# A nanobody against a DUF1840 domain-containing protein

The target was a DUF1840 domain-containing protein from Betaproteobacteria.

Target sequence: MAMIYEFRSRATGSVVMTAKIAERMLGIIGKPAGPQGIITVAQLPDALEHLRAAIADERRARDEARQASREASRTATDAGHRPASGDHDEDDTARGDAIPLESRALPLIEMFERSLAAKRDITWGV

Starting nanobody, numbered sequentially along the chain: EVQLVESGGGVVQPGGSLRLSCVASRIISRYSPMAWYRQTPGNQRDWLATIFGSGTATYADSVKGRFTVSRDNAKNTVYLQMNSLRPEDTALYYCRDLFYDYWGQGTLVTVSS

Here is the predicted structure of the unmutated complex.
């Protein structure tokens, strides 16, 4: 069945993802998921903006987690104890997927950038 | 273990309004891209709207102009304001954390003629 998506553009090679990851990316981009679809050249600037906004959100989340860990360590040090493992729990718990969003989105971002420059649509399922 | 809980569903007349809420159990959801979906029996969940940590929002064509998504990061809550409701808007409505890929359990909206 539709266990994978293959995003295609005449400007570059294909980008392949599992359906689970692709459907998340399409929700971020603002496009319906499904067995086939298109992101037009006119839609690519907004699609890129949305992917970049999601990455900025991830960076903000990481910075907040890092700051919270730093505060916990300082508080524990003031009480005469060192934290045993605080950093890992927040990072692992904060993500439903161990791989960062930025890493999963990078191939699409590159495809969208090249496709926008070459004025080529992105399609899947066709 | 993030939990998302939707509320605010109910029965309304065509042309009516409802405001759905989605409360997240942990602070991390306040800066995740959050989305609303809906599902009718026998169909896949349809994407409706996404709101980013910045407050920027995007909408499916079928709801643009009628639905507004917003967020209150201090309360870890995302809202969906639904106006000019139609019978075809009858569905289970779900919120989703697109960064952590968590779903809520859904809240039922019925628009009865």
């Amino acid at each position: 069945m539709a266990m994978i998506y293959e995003f295609r553009s005449r400007a570059t090679g294909s980008v392949v993802m599992t359906a689970k990851i692709a459907e998340r990316m399409l929700g971020i981009i603002g496009k319906p998921a499904g067995p086939q679809g298109i992101i037009t050249v006119a839609q690519l600037p907004d699609a890129l903006e949305h992917l970049r906004a999601a990455i900025a959100d991830e960076r903000r989340a990481r910075d907040e987690a890092r700051q919270a860990s730093r505060e916990a360590s300082r508080t524990a040090t003031d009480a005469g104890h060192r934290p045993a493992s605080g950093d890992h729990d927040e990072d692992d718990t904060a993500r439903g997927d161990a791989i960062p969003l930025e890493s999963r989105a990078l191939p699409l971002i590159e495809m969208f950038e090249r496709s926008l420059a070459a004025k080529r649509d992105i399609t899947w399922g066709v | 273990e993030v939990q998302l809980v939707e509320s605010g569903g109910g029965v309304v007349q065509p042309g009516g309004s409802l405001r759905l809420s989605c409360v997240a159990s942990r602070i991390i959801s306040r800066y995740s891209p959050m989305a609303w979906y809906r599902q009718t029996p026998g169909n896949q969940r349809d994407w409706l709207a996404t709101i980013f940590g910045s407050g920027t929002a995007t909408y499916a064509d079928s709801v643009k102009g009628r639905f507004t998504v917003s967020r209150d990061n201090a309360k870890n809550t995302v809202y969906l304001q639904m106006n000019s409701l139609r019978p075809e808007d009858t569905a289970l409505y779900y919120c989703r954390d697109l960064f952590y890929d968590y779903w809520g359990q859904g809240t039922l909206v019925t628009v009865s003629s």

All structures here were predicted, and every binding outcome was computed from them rather than measured.

## CDR1 and CDR3

S32N, in CDR1, is worth a look because it sharply impaired predicted binding. The binder's S32 had made no steady contact with the target, yet with asparagine there the complex could not be modelled with confidence. Lost contacts cannot explain this, though the larger side chain may have disturbed the loop. The starting design remained the template.

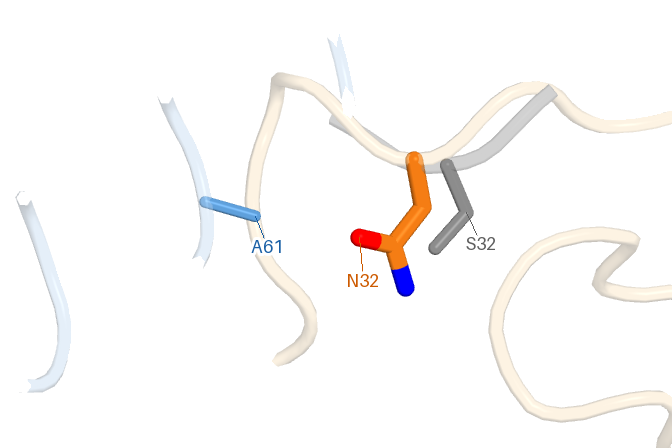
S32N near the target's A61, with the old side chain in gray, the new one in orange and target residues in blue. Only one of the repeated predictions is pictured each time, with dashes for its possible hydrogen bonds; the description keeps to bonds found in a majority of the models.

When L98D was engineered into CDR3, the binder became a far looser predicted partner. Its L98 had rested on G27 and I28 of a target helix while hydrogen-bonding through its backbone to the target's R24. The aspartate variant had no reliable pose. Glycine leaves an open patch on a helix that a neighbouring hydrophobic side chain can cover, and a carboxylate would probably be costly to bury there.

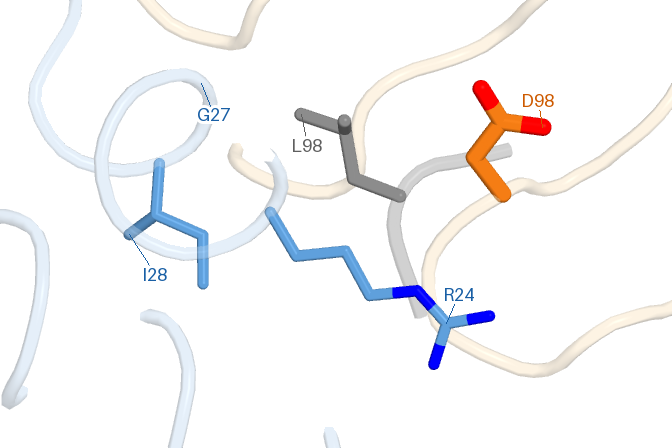
L98D with the target's R24, G27 and I28.

L98I also made predicted binding much weaker, and again no convincing complex emerged. Isoleucine is as large and as greasy as leucine but branches closer to the backbone. The fit against the target's G27 and I28 therefore seemed to depend on shape as well as hydrophobicity.

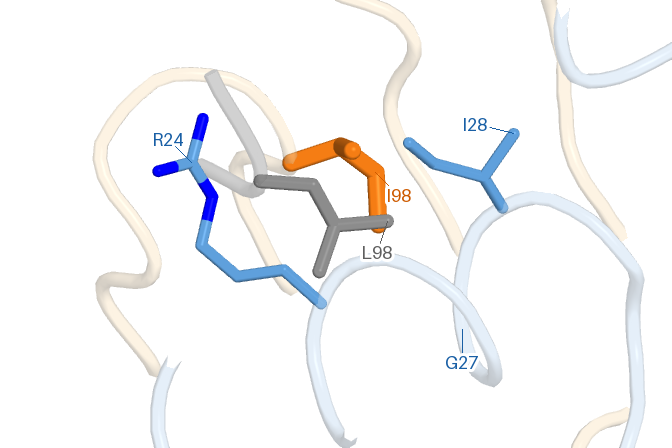
L98I with the target's R24, G27 and I28.

With D101Q, the binder was predicted to hold the target less firmly. D101, in CDR3, had lain against the target's R24, whereas the glutamine variant could not be placed reliably. The mutation both removed a negative charge beside a basic patch and lengthened the side chain, and either could have mattered. The template was unchanged.

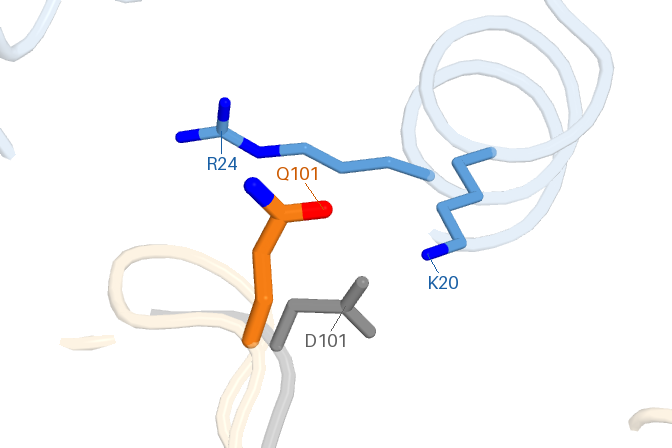
D101Q with the target's K20 and R24.

## Along the target's helices

P33V, in CDR1, deserves attention because it greatly improved predicted binding. Valine sat on the target's A54 just as proline had, so the new contacts arose elsewhere: the binder's S29 gained a hydrogen bond to the target's E64, and the binder's F99 settled against the target's D57. Proline restricts the backbone, and replacing it may have let the loops seat better while keeping a small hydrophobic group on the alanine. This variant became the template.

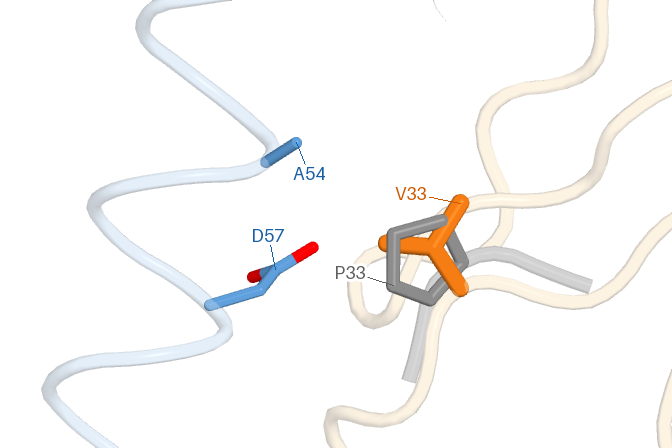
P33V with the target's A54 and D57.

Once L98A was introduced, the modelled binder was a far looser partner, with no dependable pose. A methyl group probably could not cover the target's G27 and I28 as leucine had. Charged, differently branched and smaller replacements had now all fared badly, which pointed to a close steric fit for leucine.

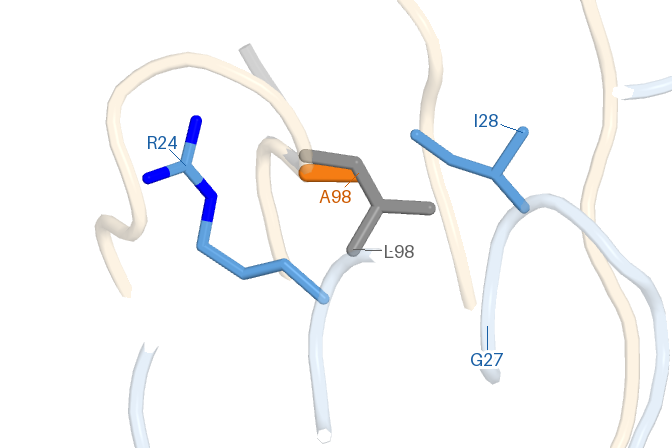
L98A, laid onto the template's pose, with the target's R24, G27 and I28.

T58N, in CDR2, made predicted binding essentially no different. Threonine had leaned on the target's H50, and asparagine kept that contact and added a hydrogen bond to it. Meanwhile, the binder's L98 lost its contact with the target's G27. The changes may have cancelled, or the new bond may have been worth little more than the bonds to water it replaced. The template kept T58.

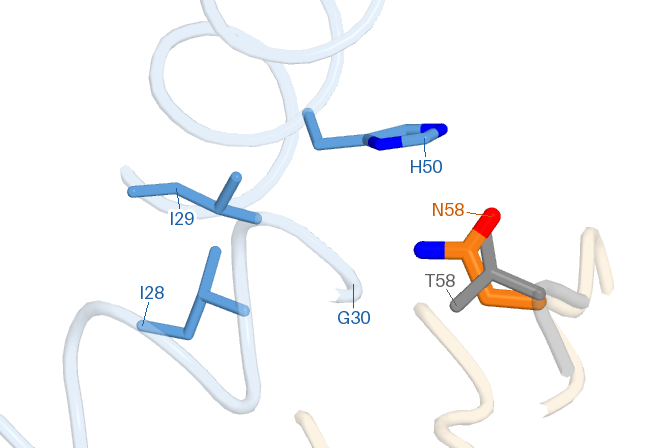
T58N with the target's I28, I29, G30 and H50.

With S32N, now made on the P33V template, the binder was predicted to hold the target more firmly. Where serine had made no steady contact, asparagine only brushed the target's A61. The binder's framework residue W47 gained a contact with the target's G27, while the salt bridge from the binder's R30 to the target's E64 was lost.

These contacts hardly account for the gain. The same mutation had been very damaging beside P33, so the loop may have accommodated asparagine only once the proline was gone. S32N+P33V became the template.

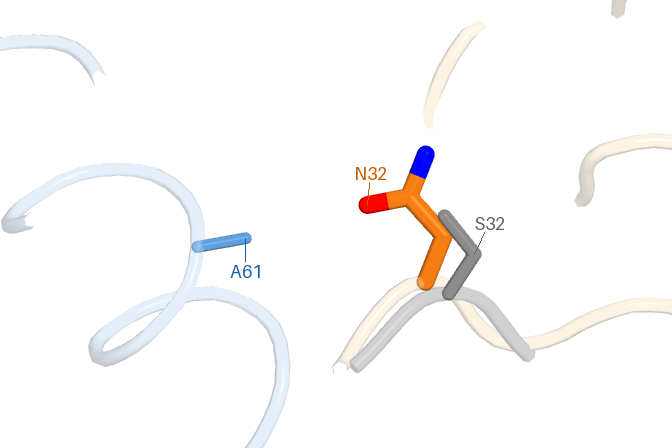
S32N with the target's A61.

## CDR3 and the target's charged residues

F99K is instructive because it impaired predicted binding. The binder's F99 had spread across the target's D57, E58 and L101. Lysine kept the backbone hydrogen bond to the target's R24, stayed against E58 and formed a salt bridge with it, but gave up D57 and L101.

Elsewhere, the binder's Y100 and Y102 picked up contacts with the target's G96, while its S29 let go of the target's A61 and E64, and its W47 left G27. Even among acidic residues, a broad ring seemed to be worth more than a complementary charge, and F99 stayed.

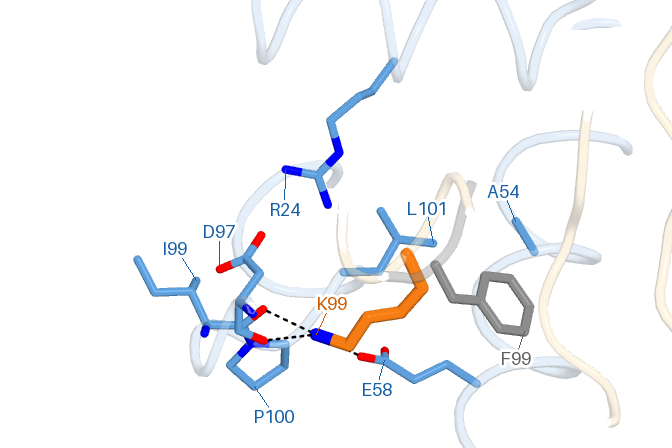
F99K with the target's R24, A54, E58, D97, I99, P100 and L101.

Engineering in D101E gave the target a far looser predicted partner. Aspartate had sat against the target's R24, but glutamate only grazed the target's K20 and I21, and the whole pose shifted. The binder's W47 came off the target's G27, and its T58 came off H50. Keeping the charge was thus not enough. Glutamate and glutamine are both a methylene longer than aspartate, so length was a plausible problem for both, and D101 was retained.

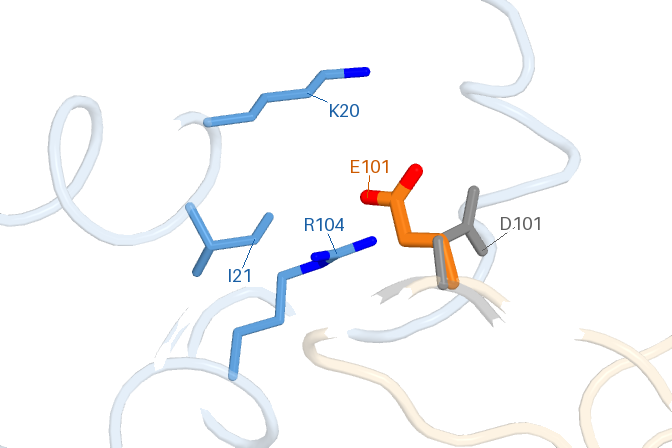
D101E, with the old binder laid onto the new pose, and the target's K20, I21 and R104.

## CDR2 between the helices

F52V made predicted binding much weaker. The binder's F52 had bridged two target helices, touching I28 on one and H50, A53 and A54 on the other. With valine, the model found no trustworthy pose. Alanines leave room on a helix face for a large ring, and valine was presumably too short to fill that space.

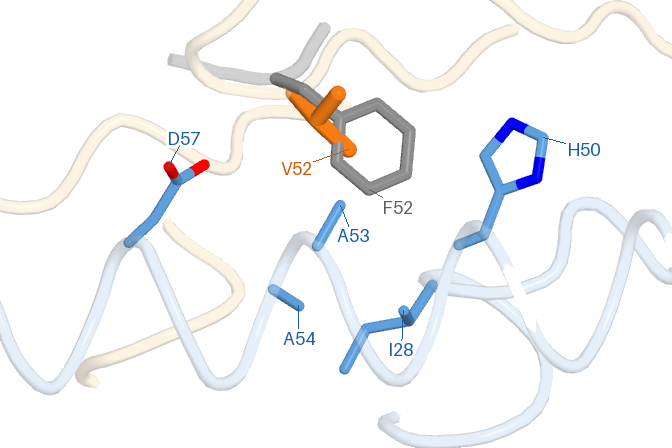
F52V with the target's I28, H50, A53, A54 and D57.

With F52S, the modelled binder held the target far less firmly and again lacked a credible pose. Serine is smaller still, and polar, so it offered little to the largely nonpolar surface around the target's I28, A53 and A54.

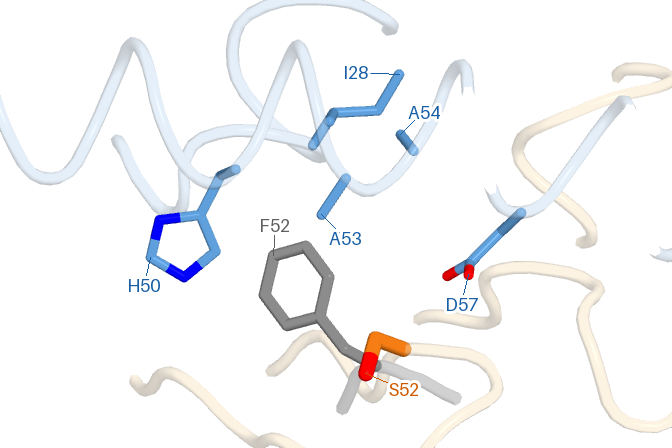
F52S with the target's I28, H50, A53, A54 and D57.

F52L merits a look because it impaired predicted binding, though less severely than valine or serine. Leucine no longer reached the target's I28 and only skimmed H50, A53, A54 and D57. The binder's R30 regained its salt bridge with the target's E64, but its W47 lost contact with G27. The series suggested that hydrophobic bulk helped here and that the flat phenyl ring filled the site best. The template kept F52.

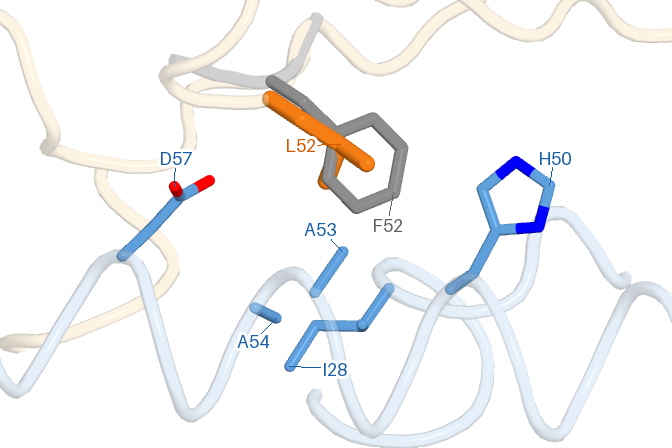
F52L with the target's I28, H50, A53, A54 and D57.

## Around the CDR3 loop

When R96A was built in, the binder became a tighter predicted partner. Its R96 had made only glancing contact with the target's K20, E23 and R24. Alanine made no steady contact at all, but the binder's framework residue Y37 now lay against the target's E23. Removing a long, positive side chain from beside K20 and R24 may have relieved repulsion or crowding and let the framework approach. This variant became the template.

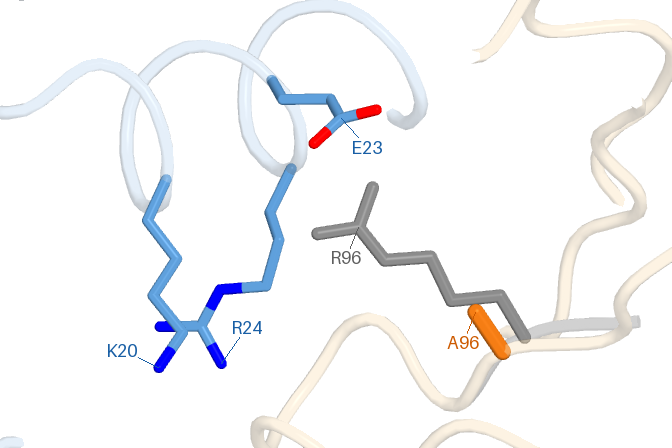
R96A with the target's K20, E23 and R24.

Y100D made no real difference to predicted binding. Tyrosine had been in only marginal contact with the target's R24 and D97, and aspartate was similarly loose against R24 and A98. The binder's V33 gained a contact with the target's D57, without evident benefit. Tolerance of so drastic a swap suggested that this side chain contributed little, and the template kept Y100.

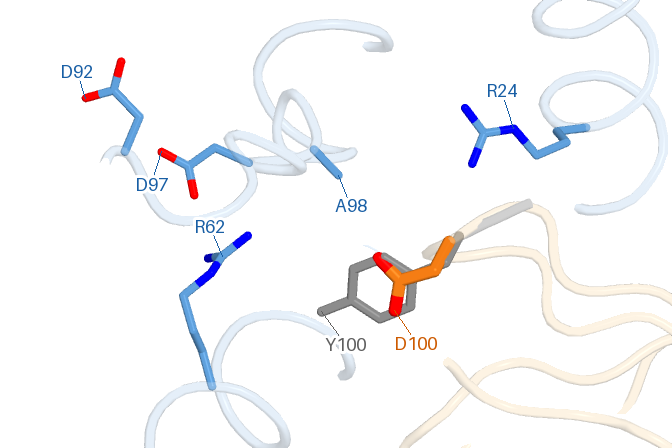
Y100D with the target's R24, R62, D92, D97 and A98.

With F99N, the binder was expected to hold the target less firmly. The ring's packing against the target's D57, E58 and L101 gave way to slight contact with R24 and E58. As with lysine, a polar side chain apparently could not replace the broad surface of phenylalanine, and the mutation was dropped.

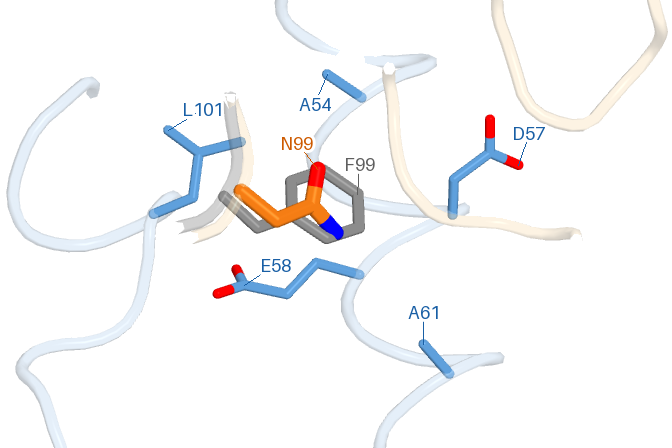
F99N with the target's A54, D57, E58, A61 and L101.

## The interface as a whole

The best design was S32N+P33V+R96A, which had a confidently modelled interface and far better predicted binding than the start.

Final sequence: EVQLVESGGGVVQPGGSLRLSCVASRIISRYNVMAWYRQTPGNQRDWLATIFGSGTATYADSVKGRFTVSRDNAKNTVYLQMNSLRPEDTALYYCADLFYDYWGQGTLVTVSS

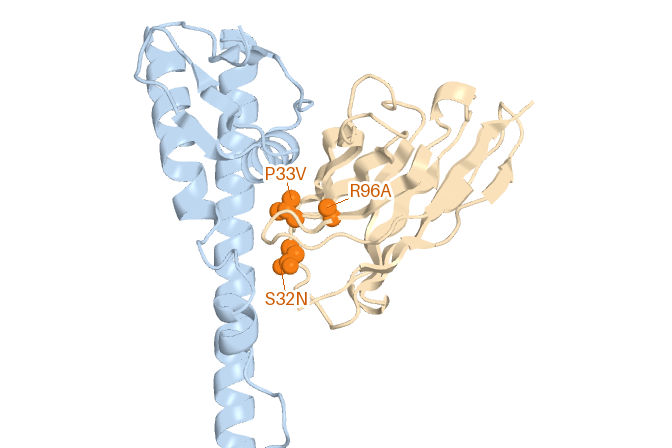
The final complex, with the target in pale blue, the binder in pale orange and the side chains that differ from the start as orange spheres.

The predictions favored a binder that laid well-fitted hydrophobic side chains on the target's helices. They called for leucine at binder position 98, over the target's R24, G27 and I28. They also called for phenylalanine at 52, against the target's I28, H50, A53 and A54, and at 99, across its D57, E58 and L101.

Near the target's K20 and R24, the models preferred a small residue at binder position 96 and a short acid at 101, which formed a salt bridge with K20 in the final complex. In CDR1 they preferred valine at 33, on the target's A54, and favored asparagine at 32 only alongside that valine. Binder positions 58 and 100 each tolerated the one substitution tried. The final model also had the binder's S29 and R30 bonded to the target's E64, and its framework residues Y37, W47 and W103 against the target's E23, G27 and G30, but none of these binder positions was mutated.

The predictions argued against shrinking or reshaping the side chains at binder positions 52 and 98, lengthening the one at 101, or trading the ring at 99 for a polar group, even one that formed a salt bridge.